The target is [ribosomal protein bS18]-alanine N-acetyltransferase from Betaproteobacteria.

Target sequence: MQFSNFKEHDLSAIELIENEVHAYPWTRGNFLDSIKSSHTCLMMKLNEEIIGFSVMMFVLDECHLLNMSIKKSMQKKGHGSHFLKEMIQRARLAHSKTIYLEVRISNHAAIHLYDKYGFNEMSIRKDYYRAKEGREDAVLMGLVI

Starting antibody Fv, with heavy (HC) and light (LC) chains each numbered sequentially: VH: QVQLQESGPGLVKPSETLSLTCTVSGFIISDYDLHWVRQAPGKGLEWLGVIFHDGSTKYNTPFTSRLTISVDTSKNQFSLKLSSVTAADTAVYYCAREDQRFLLHWGQGTLVTVSS VL: EIVLTQSPDFQSVTPKEKVTITCRASQSVFPYLHWYQQKPDQSPKLLIKHVAILHSGIPSRFSGSGSGTDFTLTINSLEAEDAATYYCQQSFSYPETFGQGTKLEIK

Backbone model:
Amino acid sequence: MQFSNFKEHDLSAIELIENEVHAYPWTRGNFLDSIKSSHTCLMMKLNEEIIGFSVMMFVLDECHLLNMSIKKSMQKKGHGSHFLKEMIQRARLAHSKTIYLEVRISNHAAIHLYDKYGFNEMSIRKDYYRAKEGREDAVLMGLVI
Amino acid sequence: QVQLQESGPGLVKPSETLSLTCTVSGFIISDYDLHWVRQAPGKGLEWLGVIFHDGSTKYNTPFTSRLTISVDTSKNQFSLKLSSVTAADTAVYYCAREDQRFLLHWGQGTLVTVSS
Amino acid sequence: EIVLTQSPDFQSVTPKEKVTITCRASQSVFPYLHWYQQKPDQSPKLLIKHVAILHSGIPSRFSGSGSGTDFTLTINSLEAEDAATYYCQQSFSYPETFGQGTKLEIK
Repeated sequence: MQFSNFKEHDLSAIELIENEVHAYPWTRGNFLDSIKSSHTCLMMKLNEEIIGFSVMMFVLDECHLLNMSIKKSMQKKGHGSHFLKEMIQRARLAHSKTIYLEVRISNHAAIHLYDKYGFNEMSIRKDYYRAKEGREDAVLMGLVI
Repeated sequence: QVQLQESGPGLVKPSETLSLTCTVSGFIISDYDLHWVRQAPGKGLEWLGVIFHDGSTKYNTPFTSRLTISVDTSKNQFSLKLSSVTAADTAVYYCAREDQRFLLHWGQGTLVTVSS
Repeated sequence: EIVLTQSPDFQSVTPKEKVTITCRASQSVFPYLHWYQQKPDQSPKLLIKHVAILHSGIPSRFSGSGSGTDFTLTINSLEAEDAATYYCQQSFSYPETFGQGTKLEIK
């Protein structure tokens, strides 16, 4: 399992994963903005194949996990947990004291995974996410590390 | 090079509809969330609303009944319509493109005066 | 709605001095707090994004800090060209809001 930064030339593969796993995916413009910013844009490879990616933003002593996605054919094999552990370790190496993320309030599987790794619910961001009928609330979760 | 430019009438009569167009270049308009912000003479910045890249909108509370933001991707334009204007709507109007939750690229602004 | 209150409203400053502008939010907005500079007859210009990240091309004399509800913009050694109005802005929740502005003038 290898981790490396993704760049603009990787975006065709990154977008395939993003469009496959999210009903409301990030646009190419969103990814380009992260690459041009000081965000950490990370991809996970298995046997030279990109199987997942994440985007993290570091602000002062906080890490903000902005996106994490695992290729659909590689889900439910422990890769999400492996990737989350790597991101936590990178946040520690960057001297972060906390990790924050937002997740759809209806995404019970993701909330359960984050809770398993010690994330706690902190607040609700009303109408943050697009949904089929209007918009959906986001749950802000945090982990002290 | 990312550019945004507001255009429209500089004078609007009370009770009529203020209509502005922002013409964009240097990016794919459907990849980004696009905002309108205004500034009354001598006053601060006031956020009006956003049109998301998927076409949905959010408006500032005082404007929910009067404001419409729309996009025409074929013309690389998005627009603002504000109905039933009064002198309180006299302002410089800015269009802006959002970059990861901050407003990086702004138009030059256009003054709209509401006067009989 | 989240109210942002800036302090001071106005300050007359001498070049080379350190200037501190505060922005207090009515609830937590971290890290979705940004700072803009606006000179007369110009569009706002992004200085600092996400509390503390200096935008590319902005002089290093500008810095940002804060957490939760309390945020600060610092100009470490004021230059004459920094005479402008400064705004904080939150993008944590809709509606997005701006502070009322802080006008800096040169003595």

Every effect reported here rests on a computed assessment of a predicted structure, and neither structures nor outcomes are measured.

## Variant 1: HC Gln100

Changing HC glutamine 100 to phenylalanine, in CDR-H3, leaves predicted binding essentially unchanged. The glutamine hydrogen bonds to target Ser34 and the backbone of target Asn30, and rests against target His39. The phenylalanine keeps the His39 contact but exchanges the hydrogen bonds for packing against target Trp26 and Leu66, apparently an even trade. The starting design is retained.

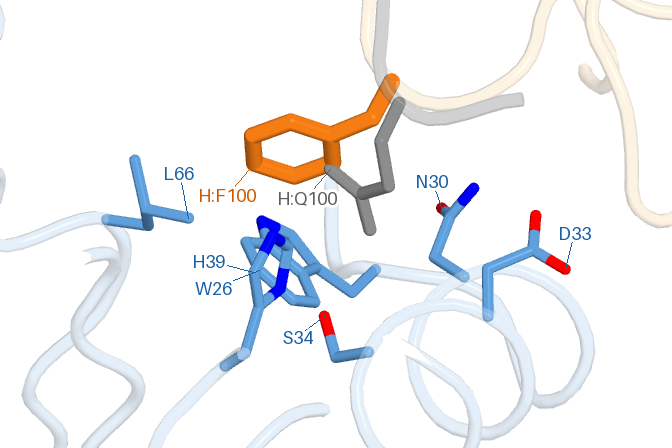
HC glutamine 100 to phenylalanine, with the old side chain in gray, the new one in orange and target residues, including Trp26, Ser34 and His39, in blue. Only one of the repeated predictions is pictured each time, with dashes for its possible hydrogen bonds; the text goes by what most predictions agree on, which may be fewer bonds.

## Variant 2: HC Gln100 and Arg101

Combining HC glutamine 100 to phenylalanine with HC arginine 101 to glutamate comes out ahead in the prediction. HC Arg101 lies against target Tyr128 but brings its positive charge close to target Arg125. Glutamate instead forms a salt bridge with Arg125 and a hydrogen bond to Tyr128. HC Phe100 settles among target Trp26, Asn30, Asp33, Ser34 and His39. Elsewhere, LC Tyr32 gains a hydrogen bond to target Arg125, and HC Asp99 no longer presses on target Asp33.

Since the phenylalanine alone is neutral, turning repulsion into attraction probably explains the gain, although the glutamate is not tested by itself. Both changes are carried forward.

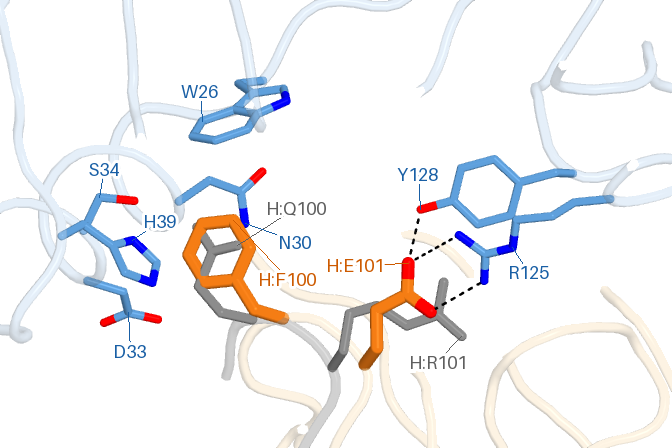
HC glutamine 100 to phenylalanine and arginine 101 to glutamate, with target Trp26, His39, Arg125 and Tyr128.

## Variant 3: HC Lys58

HC lysine 58 to arginine, in CDR-H2, is predicted to be about level with the best design so far. The lysine only grazes target Asp127 and Arg135. Arginine hydrogen bonds to the Asp127 backbone and lies against Arg135, where repulsion between like charges may cancel the benefit. The change is not kept.

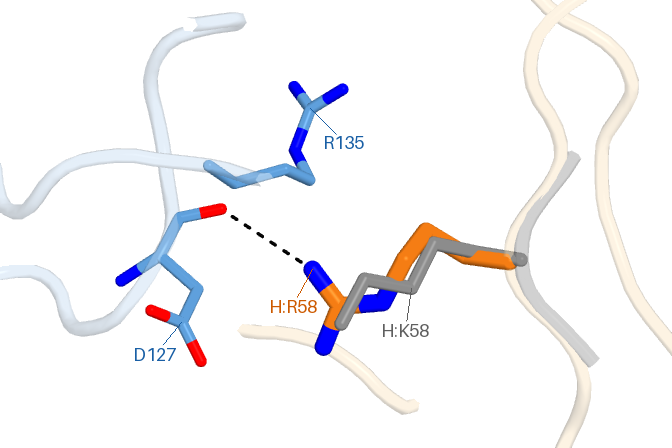
HC lysine 58 to arginine, with target Asp127 and Arg135.

## Variant 4: HC Lys58

With HC lysine 58 changed to tyrosine, computed binding stays about the same. The ring replaces the lysine's marginal contacts with packing against target Arg135 and brings no repelling charge, yet this added contact seems to be worth little. Lysine remains.

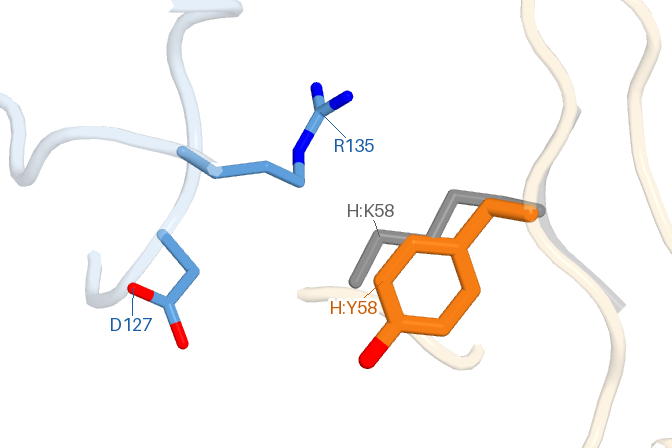
HC lysine 58 to tyrosine, with target Asp127 and Arg135.

## Variant 5: HC Asp31 and LC Tyr32

HC aspartate 31 to phenylalanine, together with LC tyrosine 32 to tryptophan, greatly reduces predicted binding. In CDR-H1, Asp31 sits against target Thr27 and Gly29 and hydrogen bonds to the Gly29 backbone. Phenylalanine preserves the bond from its own backbone to Thr27, but otherwise meets only target Arg28. In CDR-L1, tryptophan still touches target Arg125 but lacks the tyrosine's hydrogen bonds to it and to target Glu102. HC Phe100 also loses target Asn30, while HC Asp99 returns against target Asp33.

The lost hydrogen bonds are a plausible cause, but the effect cannot be divided between the changes. Both are discarded.

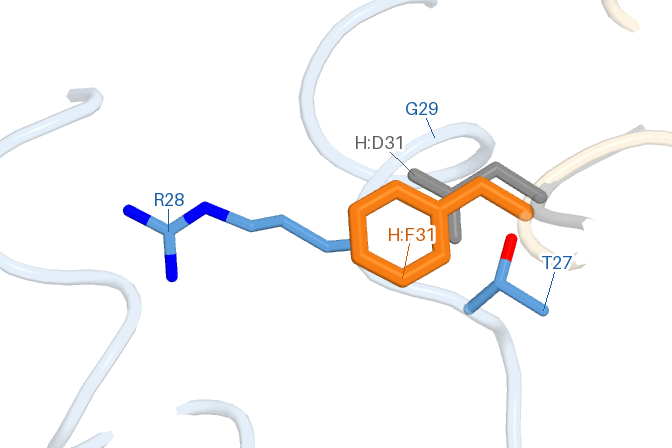
HC aspartate 31 to phenylalanine, with target Thr27, Arg28 and Gly29.

## Variant 6: HC Asp99 and LC Phe92

When HC aspartate 99 to lysine is paired with LC phenylalanine 92 to glutamine, computed binding goes down sharply. The lysine removes a like-charge pairing with target Asp33 and contacts that residue, though without a salt bridge. In CDR-L3, glutamine adds a hydrogen bond to target Arg125 but gives up the phenylalanine's contact with target Ile124. HC Phe100 also separates from target Trp26 and Asn30, and LC Ile53 from target Met57. This scattered loss of packing may outweigh the better charge match, although neither change is isolated. Neither is kept.

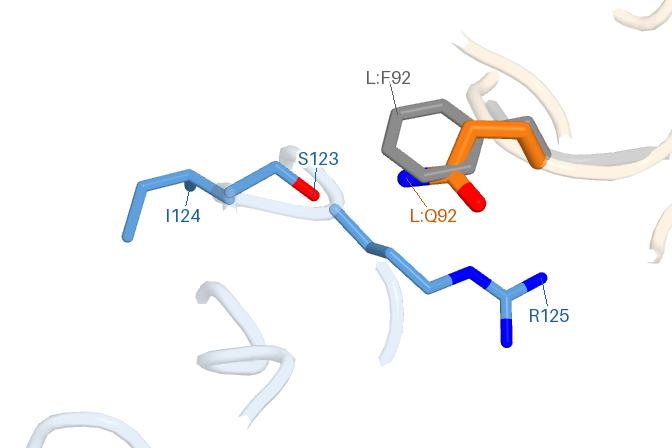
LC phenylalanine 92 to glutamine, with target Ser123, Ile124 and Arg125.

## Variant 7: LC His50

For LC histidine 50 to tyrosine, in CDR-L2, the predicted effect is roughly neutral. Either ring rests on target Met57, and the tyrosine finds no further partner, which suggests that they serve the same purpose. Histidine stays.

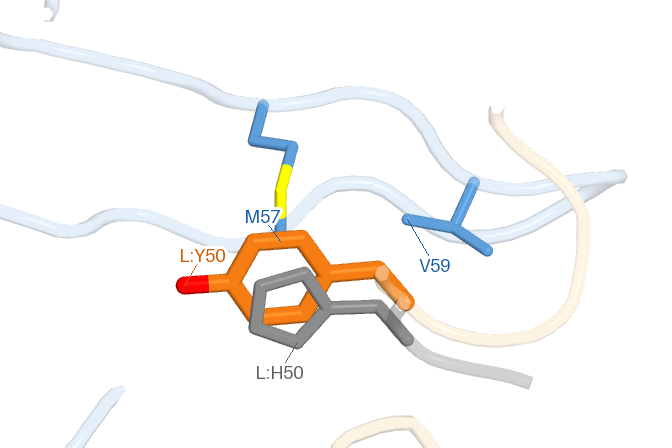
LC histidine 50 to tyrosine, with target Met57 and Val59.

## Variant 8: HC Leu104

HC leucine 104 to glycine, in CDR-H3, improves predicted binding. Neither residue makes a persistent contact with the target, so the contacts do not explain the result. Glycine might let the loop adopt a more suitable shape, but this is conjecture. The change joins HC Phe100 and Glu101 in the best design so far.

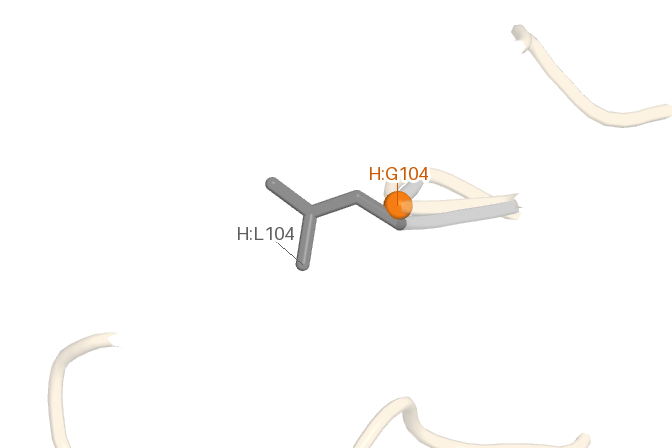
HC leucine 104 to glycine, with no target residue near enough to be drawn.

## Variant 9: HC Lys58

HC lysine 58 to arginine, now in the design carrying HC Gly104, leaves predicted binding about where it was. Here the lysine forms a salt bridge with target Asp127. Arginine replaces this with a hydrogen bond to the Asp127 backbone and again lies against the like-charged target Arg135. The arrangements appear comparable, and lysine is retained.

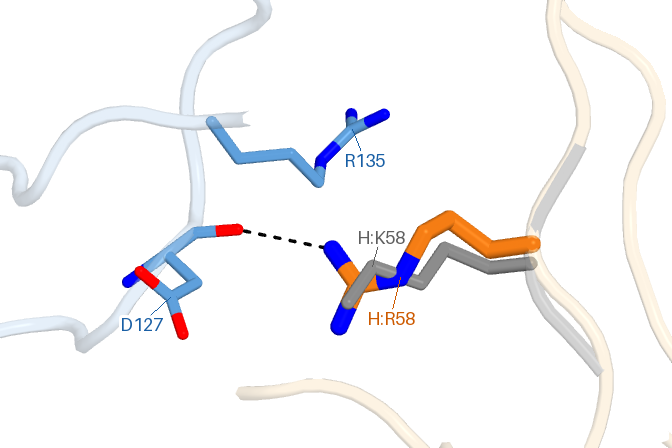
HC lysine 58 to arginine, with target Asp127 and Arg135.

## Variant 10: LC Pro31

On changing LC proline 31 to valine, in CDR-L1, computed binding goes up by a large margin. Proline touches only target His64, whereas valine also reaches target Met57 and Val59. The neighbouring LC Phe30 leaves target Glu62 and gains contacts with target Tyr100, Met122 and Ser123.

A branched hydrophobic side chain suits the nonpolar residues on this strand of the target, and removing proline's backbone constraint may also let the adjacent ring seat itself better. This variant becomes the best design so far.

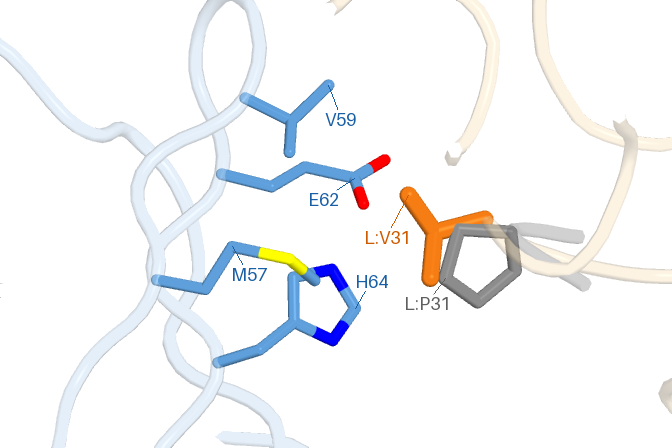
LC proline 31 to valine, with target Met57, Val59, Glu62 and His64.

## Variant 11: HC Phe52

HC phenylalanine 52 to tyrosine, in CDR-H2, is expected to make little difference. Both rings lie against target Arg135, and the added hydroxyl forms no hydrogen bond with the target, so the ring alone probably supplies the interaction. Phenylalanine is kept.

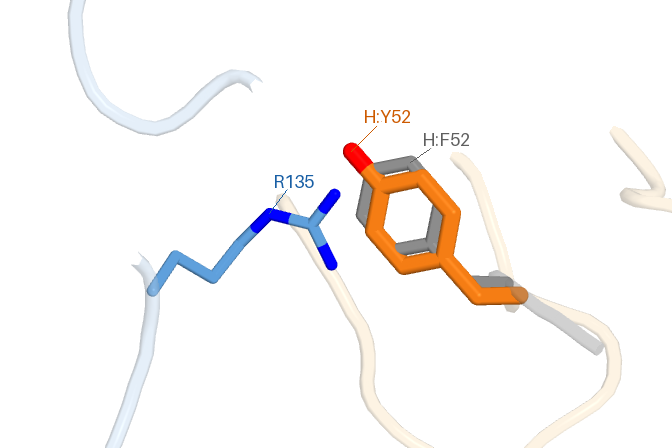
HC phenylalanine 52 to tyrosine, with target Arg135.

## Variant 12: HC Tyr32 and LC Tyr32

The variant with HC tyrosine 32 to threonine and LC tyrosine 32 to glutamate comes out far behind in the prediction. HC Tyr32 covers target Gly29 and Asp33, hydrogen bonding to Asp33 and to the Gly29 backbone. The shorter threonine makes no lasting contact, and HC Asp31 loses its hold on target Gly29 as well. LC Glu32 forfeits the hydrogen bonds to target Glu102 and Arg125 and places a negative charge beside Glu102. Either change could account for much of the loss, and both are rejected.

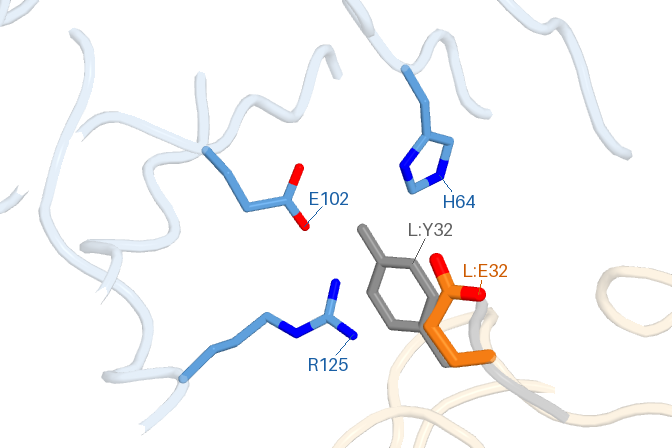
LC tyrosine 32 to glutamate, with target His64, Glu102 and Arg125.

## Variant 13: HC Ser56 and LC Phe30

For HC serine 56 to aspartate with LC phenylalanine 30 to isoleucine, the predicted effect is negative. In CDR-H2, the serine scarcely reaches target Arg135, while aspartate forms a salt bridge with it and touches target Arg130. The isoleucine, however, keeps only target Leu140 from a patch that includes Tyr100, Met122 and Ser123. LC Val31 also loses target Val59, and LC Tyr32 its hydrogen bond to target Arg125. Loosening of CDR-L1 plausibly outweighs the new salt bridge, though the changes are not tested separately. Both are dropped.

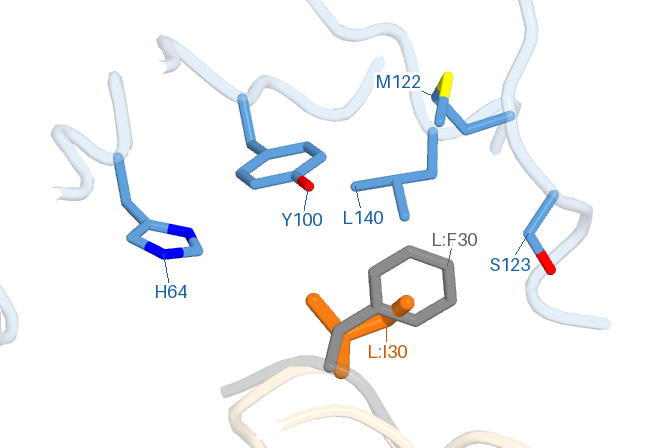
LC phenylalanine 30 to isoleucine, with target Tyr100, Met122, Ser123 and Leu140.

## Variant 14: HC Ser30 and Phe100

HC serine 30 to histidine and HC phenylalanine 100 to lysine together leave computed binding nearly unchanged. In CDR-H1, serine and histidine alike merely brush target Thr27. The lysine retains contact with target Trp26 and Asn30, perhaps through its long aliphatic stem, but loses target Asp33, Ser34 and His39. Unless the histidine compensates, an aromatic ring seems dispensable here. Neither change is adopted.

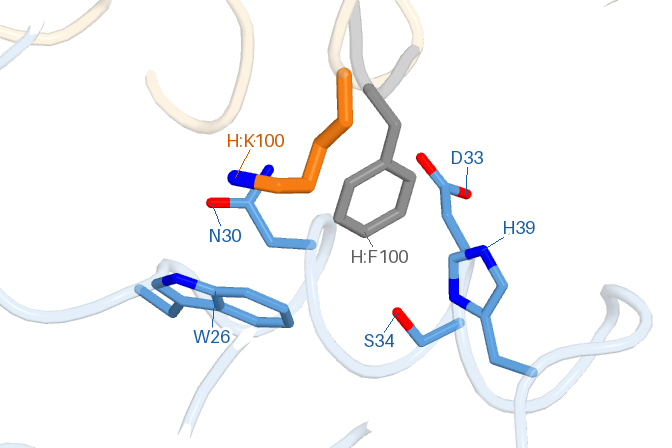
HC phenylalanine 100 to lysine, with target Trp26, Asn30, Asp33, Ser34 and His39.

## The resulting design

The best design overall is variant 10, whose predicted binding is greatly improved over the start and whose interface is modelled with confidence. It carries HC glutamine 100 to phenylalanine, HC arginine 101 to glutamate, HC leucine 104 to glycine and LC proline 31 to valine.

Final sequence: VH: QVQLQESGPGLVKPSETLSLTCTVSGFIISDYDLHWVRQAPGKGLEWLGVIFHDGSTKYNTPFTSRLTISVDTSKNQFSLKLSSVTAADTAVYYCAREDFEFLGHWGQGTLVTVSS VL: EIVLTQSPDFQSVTPKEKVTITCRASQSVFVYLHWYQQKPDQSPKLLIKHVAILHSGIPSRFSGSGSGTDFTLTINSLEAEDAATYYCQQSFSYPETFGQGTKLEIK

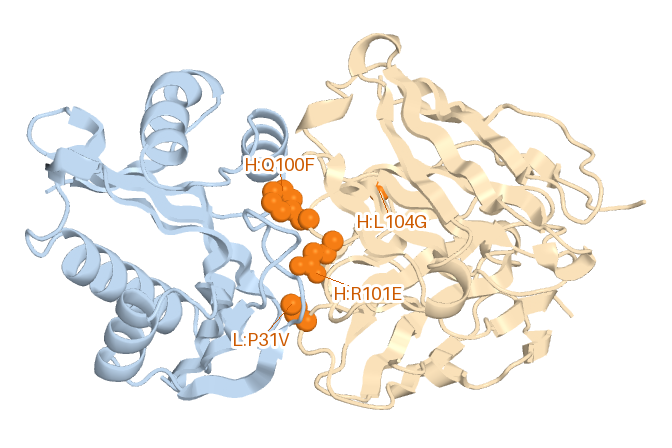
The whole final complex, with the target in pale blue, the binder in pale orange and side chains that differ from the start as orange spheres.

The predictions favor a binder that surrounds target Arg125 with an acidic residue at HC 101, backbone hydrogen bonds from LC Ser91 and Phe92, and a tyrosine at LC 32 that also bonds to target Glu102. They favor a compact hydrophobic side chain at LC 31 against target Met57, Val59 and His64, and glycine over leucine at HC 104. Paired changes suggest, less firmly, keeping aromatic rings at LC 30 and 92, and keeping HC Asp31 and Tyr32 along target Thr27, Gly29 and Asp33. Modelled salt bridges from HC Asp54, Lys58 and Arg97 reach target Arg130, Asp127 and Asp33, respectively.

HC 52, 58 and 100 and LC 50 tolerate the alternatives tried. The features to avoid, as far as the predictions show, are a positive charge facing target Arg125, a negative charge beside target Glu102, and new polar contacts that come at the expense of established packing.